The target was a DUF3297 family protein from Variovorax sp.

Target sequence: MTDAIERPPLPDHLSIDARSPHHVAAVFEHDIGIRFNGKDRTDVEEYCISEGWIKVPAGRALDRKGKPLLIKLKGRVEVFYR

Starting antibody Fv, numbered sequentially along each chain: VH: QVQLVQSGAEVKKPGASVKVSCKASGYDSTDFYIHWVRQAPGQGLEYMGWINHEDGSTNYAQKFQGRVTMTRDTSISTVYMEVRRLRSDDTAVYYCATKLFGRYVWGQGTLVTVSS VL: DIVMTQSPSSLSASVGDRVTITCRASQNIDIKVHWYQHEPGKAPKLLIYAASYLRGGVTSRFSGSGSGTDFTLTISTLQPEDFATYYCLQNEYIPYTFGGGTKVDIK

Folding the sequences together gives this model.
């Protein structure tokens, strides 16, 4: 039961992967936006604000399951609820 | 906020081609993947493949390899999915979808009817 | 391709019934199974992601369980608005694959 008028604070480190120790199901009840170096990115799978990086799929390189490999991009990370 | 808007319904004859568009809006990103899924009448959902809007790379499910082509126009945030050599069993509602952080956004669907 | 074997293909149930739908994957896909509700003329609606996580805004009457190859979607108390076809989806391997669907009709 919610008694909050606001959404929980977005963590410093967050992953969409439910197996990750950085997955926080409560924040994913809301739509989350991520800006990287001032630009909105929709392909992010994991971010860390304090360390300054995002993980995104690299579309041309595939892993053994046929999915794009993730690469880490270093830069300024800003997160917000949409 | 973030939306995918697809082109309208199409009626085609066997042997023709159809090209369905999917336009993204509501944010300023160009780095996104568009997935395509279809559902034929009386059938389940069927995954077709994806296109990366930024670099144009594609991956097609084996069933569609050779008949489906996905392309994009980055200037208008739009991807296209074309099915060639249409058959009656290509009659379906075609959906585009994109992954946001933590969820998917789906287009409204495009009915393609293939009949003689 | 990963084959998702979904059962039953259809069922009839009364309002208030507990409904259970299963999917079995042809190989280990960990927890990368997602459950969708689909009504004709609408886009699919995500209910459960990663086998057991309830999507925000989805009623707690829906729950999911399983890992590896065997997965279950449960509707604890069927309501009139739950008439739809339900699909499991695996996204551990490309191409992503759906189960064959379970059509739920009210008796």
């Amino acid at each position: 039961m919610t008694d909050a008028i606001e959404r929980p604070p977005l963590p410093d480190h967050l992953s969409i992967d439910a197996r990750s120790p950085h997955h926080v199901a409560a924040v994913f009840e809301h739509d989350i936006g991520i800006r990287f170096n001032g630009k909105d990115r929709t392909d992010v799978e994991e971010y860390c604000i304090s360390e300054g990086w995002i993980k995104v799929p690299a579309g041309r390189a595939l892993d053994r399951k046929g999915k794009p490999l993730l690469i880490k991009l270093k830069g300024r990370v800003e997160v917000f609820y949409r | 906020q973030v939306q995918l808007v697809q082109s309208g319904a199409e009626v085609k004859k066997p042997g023709a081609s159809v090209k369905v568009s999917c336009k993204a809006s509501g944010y300023d990103s160009t780095d996104f993947y568009i997935h395509w899924v279809r559902q034929a009448p009386g059938q389940g959902l069927e995954y077709m493949g994806w296109i990366n809007h930024e670099d144009g790379s594609t991956n097609y499910a084996q069933k569609f390899q050779g008949r489906v082509t996905m392309t994009r126009d980055t200037s208008i945030s739009t991807v296209y999915m074309e099915v060639r050599r249409l058959r009656s069993d290509d009659t379906a509602v075609y959906y585009c979808a994109t992954k946001l952080f933590g969820r998917y956004v789906w287009g409204q669907g495009t009915l393609v009817t293939v009949s003689s | 391709d990963i084959v998702m074997t979904q059962s039953p293909s259809s069922l009839s149930a009364s309002v208030g019934d507990r409904v259970t739908i299963t999917c079995r994957a042809s190989q280990n896909i960990d927890i990368k199974v997602h459950w969708y509700q689909h009504e004709p003329g609408k886009a699919p609606k995500l209910l459960i992601y990663a086998a057991s996580y309830l999507r925000g805004g989805v009623t707690s009457r829906f729950s999911g369980s399983g890992s590896g190859t065997d997965f279950t979607l449960t509707i604890s108390t069927l309501q009139p608005e739950d008439f739809a076809t339900y699909y499991c989806l695996q996204n551990e391997y490309i191409p992503y694959t759906f189960g064959g669907g379970t059509k739920v009709d009210i008796k």

All structures and binding outcomes described here were computed by a model, and none was measured.

The first mutant carried heavy-chain F101H, which our model suggested hindered recognition of the target. In CDR-H3, the phenylalanine had nestled among target L14, I16, F28, I32, I34, V44, E45 and Y47. Histidine retained only I32 and I34 of these packing partners, adding contact with T42 and hydrogen bonds to the backbone of R41 and V44. A smaller, more polar ring probably suited this largely hydrophobic pocket less well, and the starting design was kept.

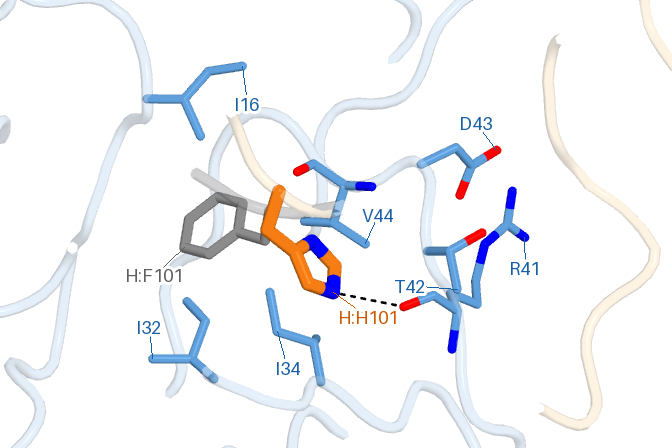
Heavy-chain F101H, with the old side chain in gray, the new one in orange and target residues, including I32, I34, R41 and V44, in blue. Dashes in these pictures mark polar contacts in a single prediction; a bond that most other predictions lack is treated as absent in the text.

Heavy-chain L100V and light-chain E92D, placed together in the starting design, seemed favorable to predicted binding. The valine in CDR-H3 rested against target T42, as leucine had. The shorter aspartate in CDR-L3 kept the salt bridge to target K65 but gave up the one to K67. Elsewhere, heavy-chain K99 gained contact with target I16, and light-chain R55 lost a salt bridge to target D31. These contacts did not readily explain the gain. Both mutations were carried forward.

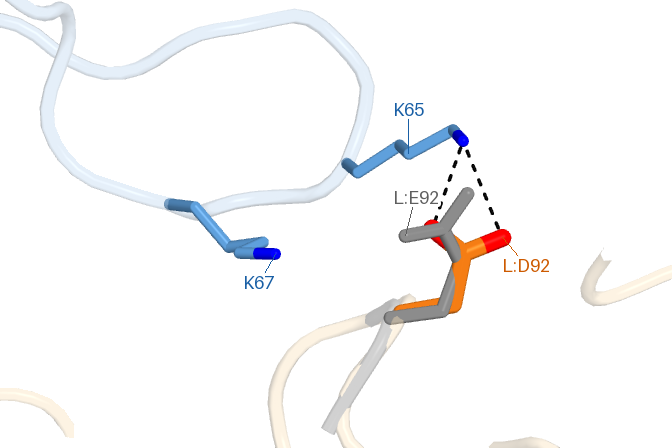
Light-chain E92D beside target K65 and K67.

As a result of heavy-chain D31Y with light-chain N91D and I94F, predicted affinity was gained. In CDR-H1, the aspartate had lain near the like charge of target D43, whereas tyrosine packed against target R41 and D43. In CDR-L3, both new residues preserved backbone hydrogen bonds, D91 to target K67 and F94 to target K65. Relieving repulsion and placing an acid near the lysines may each have helped, but their effects could not be separated. All three mutations were retained.

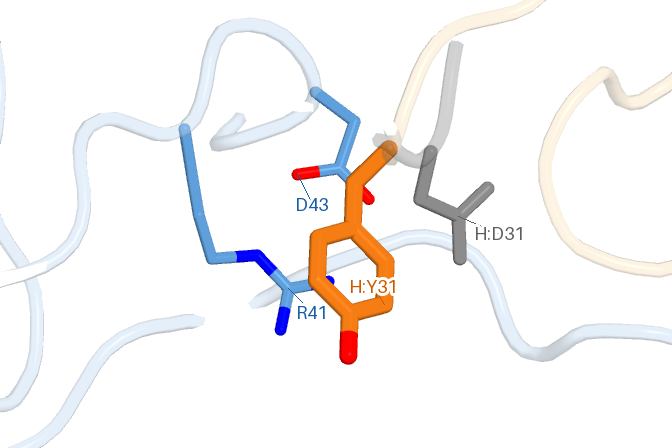
Heavy-chain D31Y with target R41 and D43.

Binding was next computed for heavy-chain S29W and V100Q with light-chain D92E, which together neither helped nor hurt. Tryptophan in CDR-H1 leaned on target T42, which serine had only grazed, and glutamine maintained valine's contact with the same residue. The longer glutamate reached target K67 as well as K65. The added contacts brought no net advantage, and the mutant was set aside.

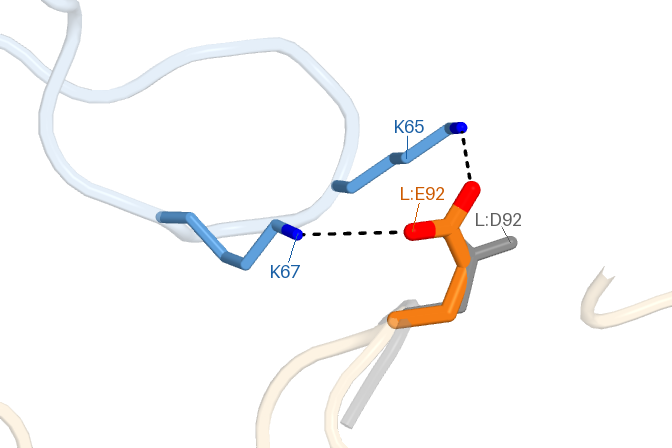
Light-chain D92E near target K65 and K67.

As for heavy-chain N52Y, the antibody was predicted to bind about as well as the best design so far. The larger side chain turned a marginal contact between CDR-H2 and target G59 into packing. Covering one loop glycine perhaps buried too little surface to matter, and asparagine stayed.

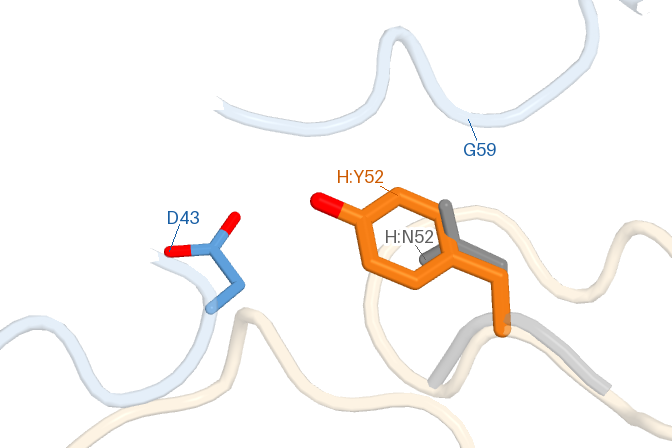
Heavy-chain N52Y with target D43 and G59.

Our model suggested that heavy-chain Y33E did not affect recognition of the target. The CDR-H1 tyrosine had lain against target P57 and P68, while glutamate scarcely reached P68. Aromatic rings often pair well with prolines, so either this pairing contributed little or its loss was offset by new packing of heavy-chain D55 on target R60 and heavy-chain K99 on target I16. The mutation was not adopted.

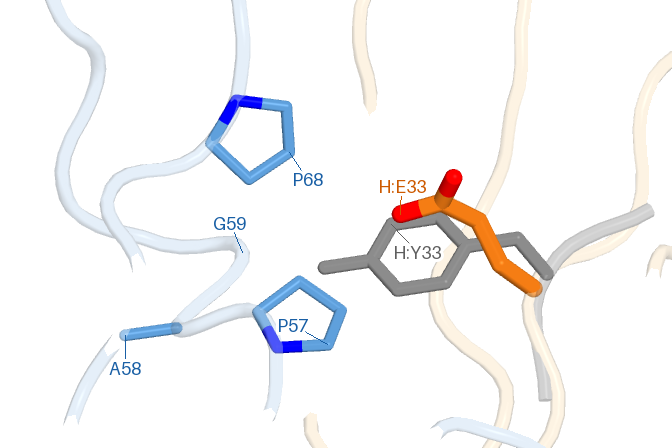
Heavy-chain Y33E alongside target P57, A58, G59 and P68.

Heavy-chain Y104F, when placed in the best design so far, appeared favorable to modelled binding. Neither residue at this CDR-H3 position made a lasting contact with the target, so removing the hydroxyl presumably acted indirectly. Heavy-chain Y27 gained packing on target D40 and heavy-chain D28 a hydrogen bond to its backbone, while heavy-chain Y31, S57 and N59 lost hydrogen bonds. This exchange offered no clear explanation. F104 was carried forward.

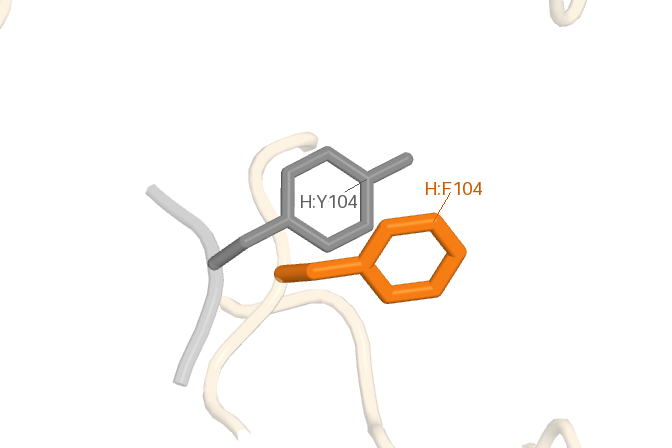
Heavy-chain Y104F, with no target residue near enough to be drawn.

As a result of heavy-chain Y33L with light-chain A50R and Y53L, a great deal of predicted affinity was lost. In CDR-L2, Y53 had covered target A18, H23 and A25, but leucine only brushed the latter two. The arginine engaged target I16, while light-chain framework residue Y49 lost its packing and hydrogen bond with target H23. Heavy-chain L33 retained only target P68. Since glutamate had been tolerated at that position, disruption around target H23 seemed the likelier cause, although no mutation was isolated. None was kept.

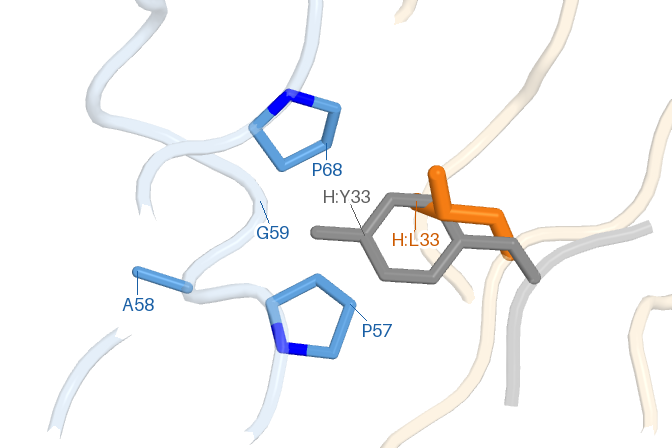
Heavy-chain Y33L with target P57, A58, G59 and P68.

Binding was modelled for light-chain Y93S, which neither helped nor hurt. Serine gave up most of the tyrosine's contact with target K65, suggesting that this CDR-L3 ring added little beside the neighboring salt bridge. The best design so far remained unchanged.

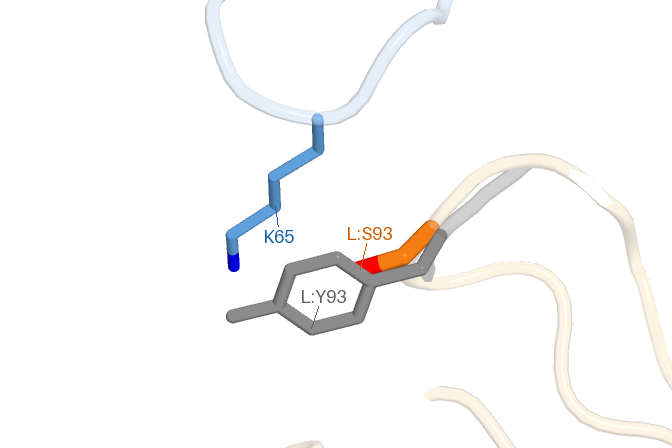
Light-chain Y93S next to target K65.

As for light-chain D92E alone, the antibody ended up with about the same predicted binding as before. Glutamate added a salt bridge and a backbone hydrogen bond to target K67 while holding on to K65. Either acid therefore seemed adequate, which hinted that heavy-chain L100V had mattered more in the earlier pair, although the background had since changed. Aspartate was retained.

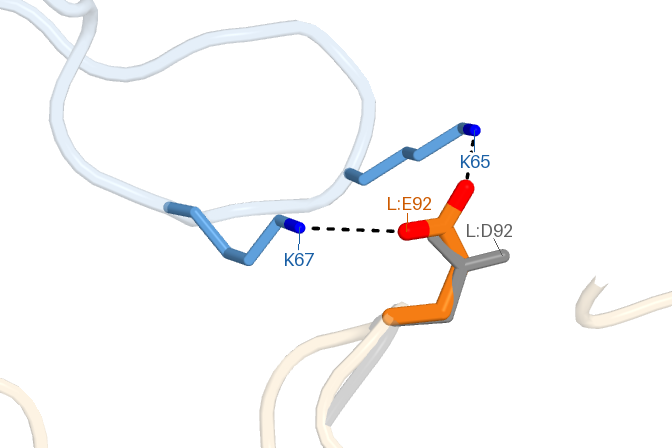
Light-chain D92E with the target lysines K65 and K67.

Our model suggested that heavy-chain Y33Q and D55N, combined with light-chain Y53A, hindered recognition. Glutamine largely withdrew from target P57 and P68, whereas asparagine in CDR-H2 reproduced the aspartate's contacts with target R60. Alanine lost hold of target A18, H23 and A25, and light-chain Y49 again parted from target H23. The recurrence pointed toward this patch without proving it responsible, and the mutant was discarded.

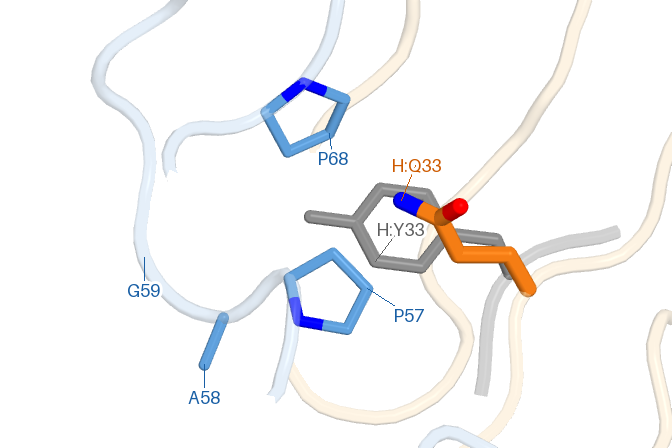
Heavy-chain Y33Q near target P57, A58, G59 and P68.

Light-chain Y53I and D91N, introduced into the best design so far, seemed unfavorable to predicted binding. Isoleucine made only glancing contact with target A18, H23 and A25, suggesting that a branched aliphatic side chain could not stand in for a flat ring. Asparagine preserved the backbone hydrogen bond to target K67 but removed a negative charge near that lysine. Either change could have contributed, and neither was kept.

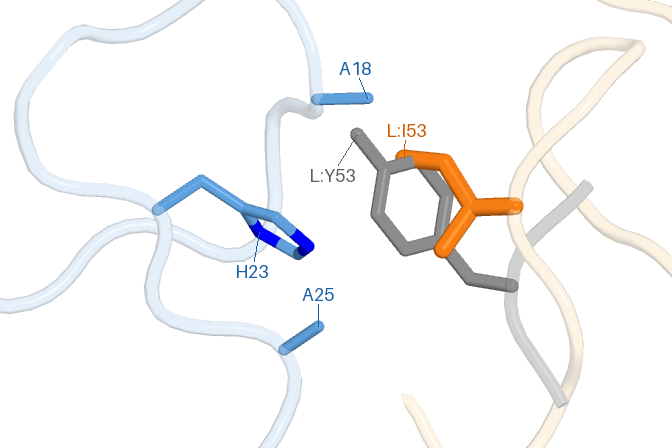
Light-chain Y53I with target A18, H23 and A25.

With heavy-chain K99R and V100G and light-chain Y53F, computed affinity toward the target was lost. Phenylalanine preserved the tyrosine's packing, and arginine in CDR-H3, like lysine, hardly touched target T42. Glycine, however, gave up valine's packing on target T42 and may have loosened the loop next to heavy-chain F101. That was a plausible cause, though not one tested alone, and the mutant was dropped.

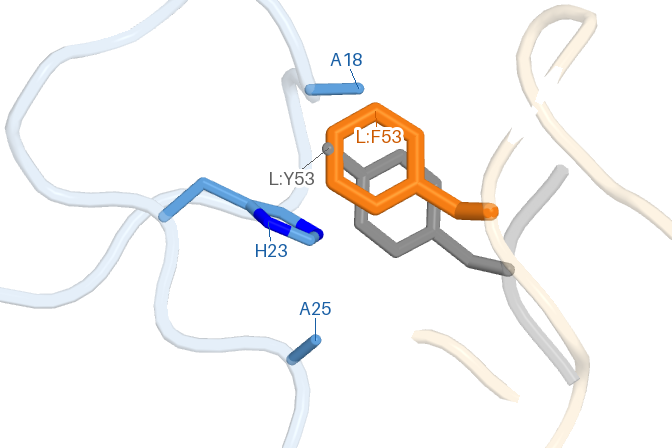
Light-chain Y53F beside target A18, H23 and A25.

Binding was evaluated for heavy-chain S29T and N59V with light-chain Y93L, which were predicted to hurt it. Threonine lost the serine's hydrogen bond to the backbone of target D40, and the contacts of neighboring heavy-chain Y27 and D28 were rearranged. Valine in CDR-H2 gained packing on target L62, and leucine still lay against target K65. The disturbance of CDR-H1 may have been responsible, but the combination left this open. None of the mutations was retained.

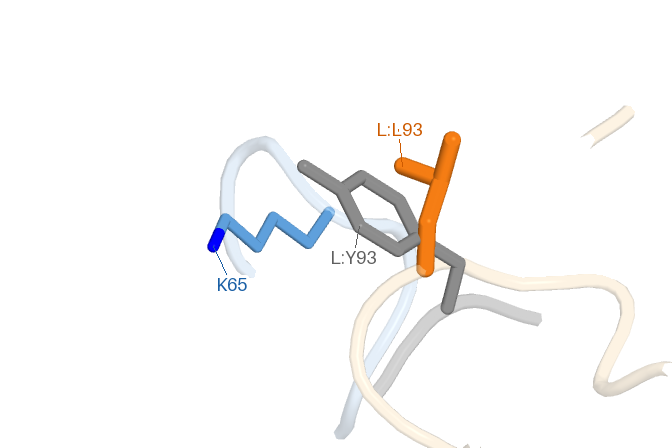
Light-chain Y93L with target K65.

As for heavy-chain S29D with light-chain G56H and D92E, the antibody was expected to bind worse. Each new residue added contacts: aspartate with target D40, R41 and T42, histidine in CDR-L2 with target E29, and glutamate with target K67. Meanwhile, heavy-chain F101 exchanged its packing on target L14, I16 and E45 for T42. The peripheral contacts may have altered how the antibody sat, although the source of the loss was uncertain. The mutant was not kept.

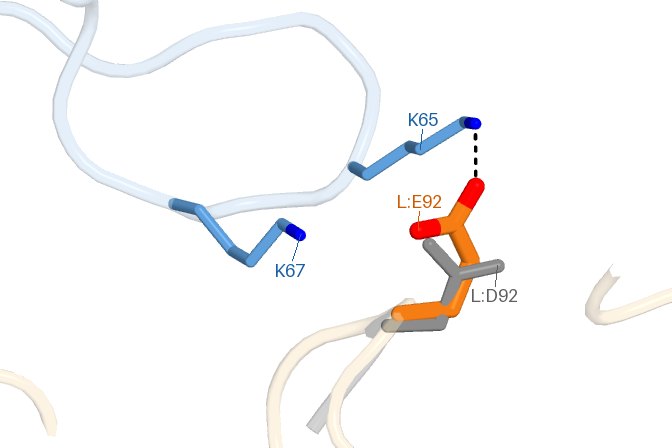
Light-chain D92E alongside target K65 and K67.

Our model suggested that heavy-chain F101Y with light-chain D91E did not affect recognition. Tyrosine lost several of phenylalanine's partners but stayed against target I32, I34 and V44, added G33, R41 and T42, and hydrogen-bonded to the backbone of I34 and R41. Glutamate kept both the charge and the backbone hydrogen bond to target K67. A six-membered aromatic ring thus appeared workable in more than one arrangement, but neither mutation was adopted.

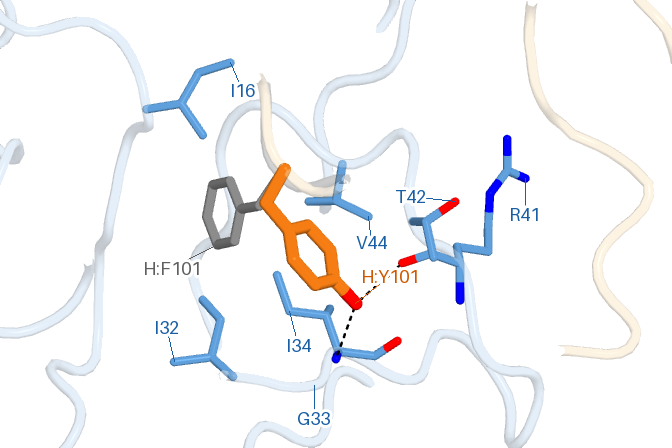
Heavy-chain F101Y among target residues including I32, I34, R41 and V44.

Heavy-chain V100R, when placed in the best design so far, seemed unfavorable to computed binding. Arginine still packed against target T42 but also reached target R82, bringing positive charges together. Nearby, heavy-chain F101 and R103 lost their hydrogen bonds to the backbone of target T42 and F28, respectively. Repulsion and a disturbed CDR-H3 were the likely costs, and valine remained.

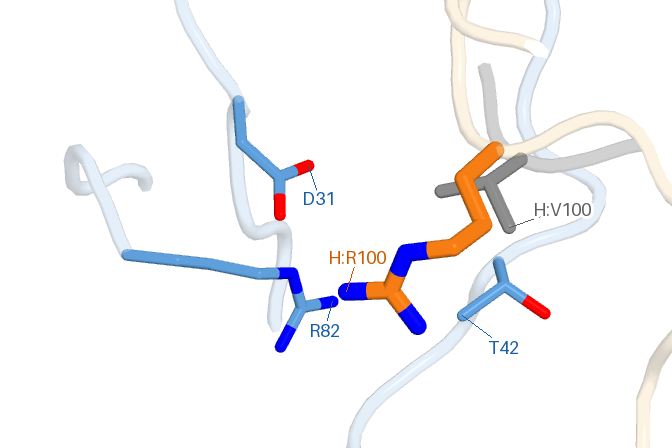
Heavy-chain V100R with target D31, T42 and R82.

The best design overall combined heavy-chain D31Y, L100V and Y104F with light-chain N91D, E92D and I94F. It was predicted to bind far better than the starting antibody, and its interface was modelled with confidence.

Final sequence: VH: QVQLVQSGAEVKKPGASVKVSCKASGYDSTYFYIHWVRQAPGQGLEYMGWINHEDGSTNYAQKFQGRVTMTRDTSISTVYMEVRRLRSDDTAVYYCATKVFGRFVWGQGTLVTVSS VL: DIVMTQSPSSLSASVGDRVTITCRASQNIDIKVHWYQHEPGKAPKLLIYAASYLRGGVTSRFSGSGSGTDFTLTISTLQPEDFATYYCLQDDYFPYTFGGGTKVDIK

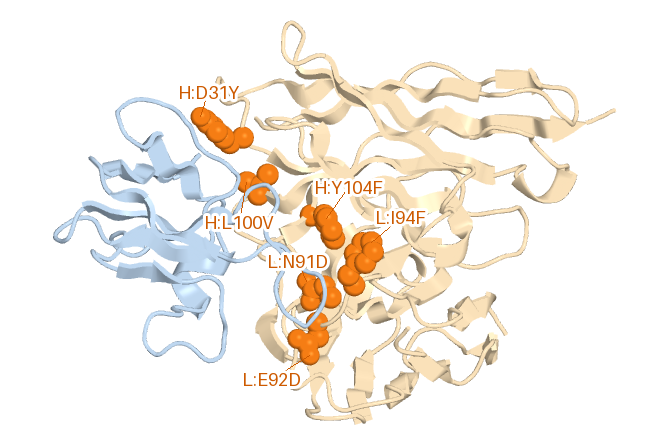
The final complex, with the target in pale blue, the antibody in pale orange and the side chains that differ from the start as orange spheres.

Taken together, the predictions favored an interface anchored by aromatic side chains. Heavy-chain position 101 suited phenylalanine, or apparently tyrosine, against target I32, I34 and V44. Light-chain Y53, with Y49, covered the patch around target H23, and every mutant replacing it fared worse, though always with other mutations present. The favored design also had valine at heavy-chain position 100 against target T42, tyrosine rather than an acid at heavy-chain position 31 near target D43, and acids at light-chain positions 91 and 92, along with F94, facing the target loop from K65 to K67. Phenylalanine was preferred at heavy-chain position 104 despite making no steady contact.

Heavy-chain positions 33 and 52 and light-chain position 93 each tolerated the substitution tested alone. The predictions argued against histidine at heavy-chain position 101 and arginine at 100 and, less directly, against glycine at 100 and aliphatic residues at light-chain position 53. Extra contacts at the edge of the interface were not in themselves enough to improve predicted binding.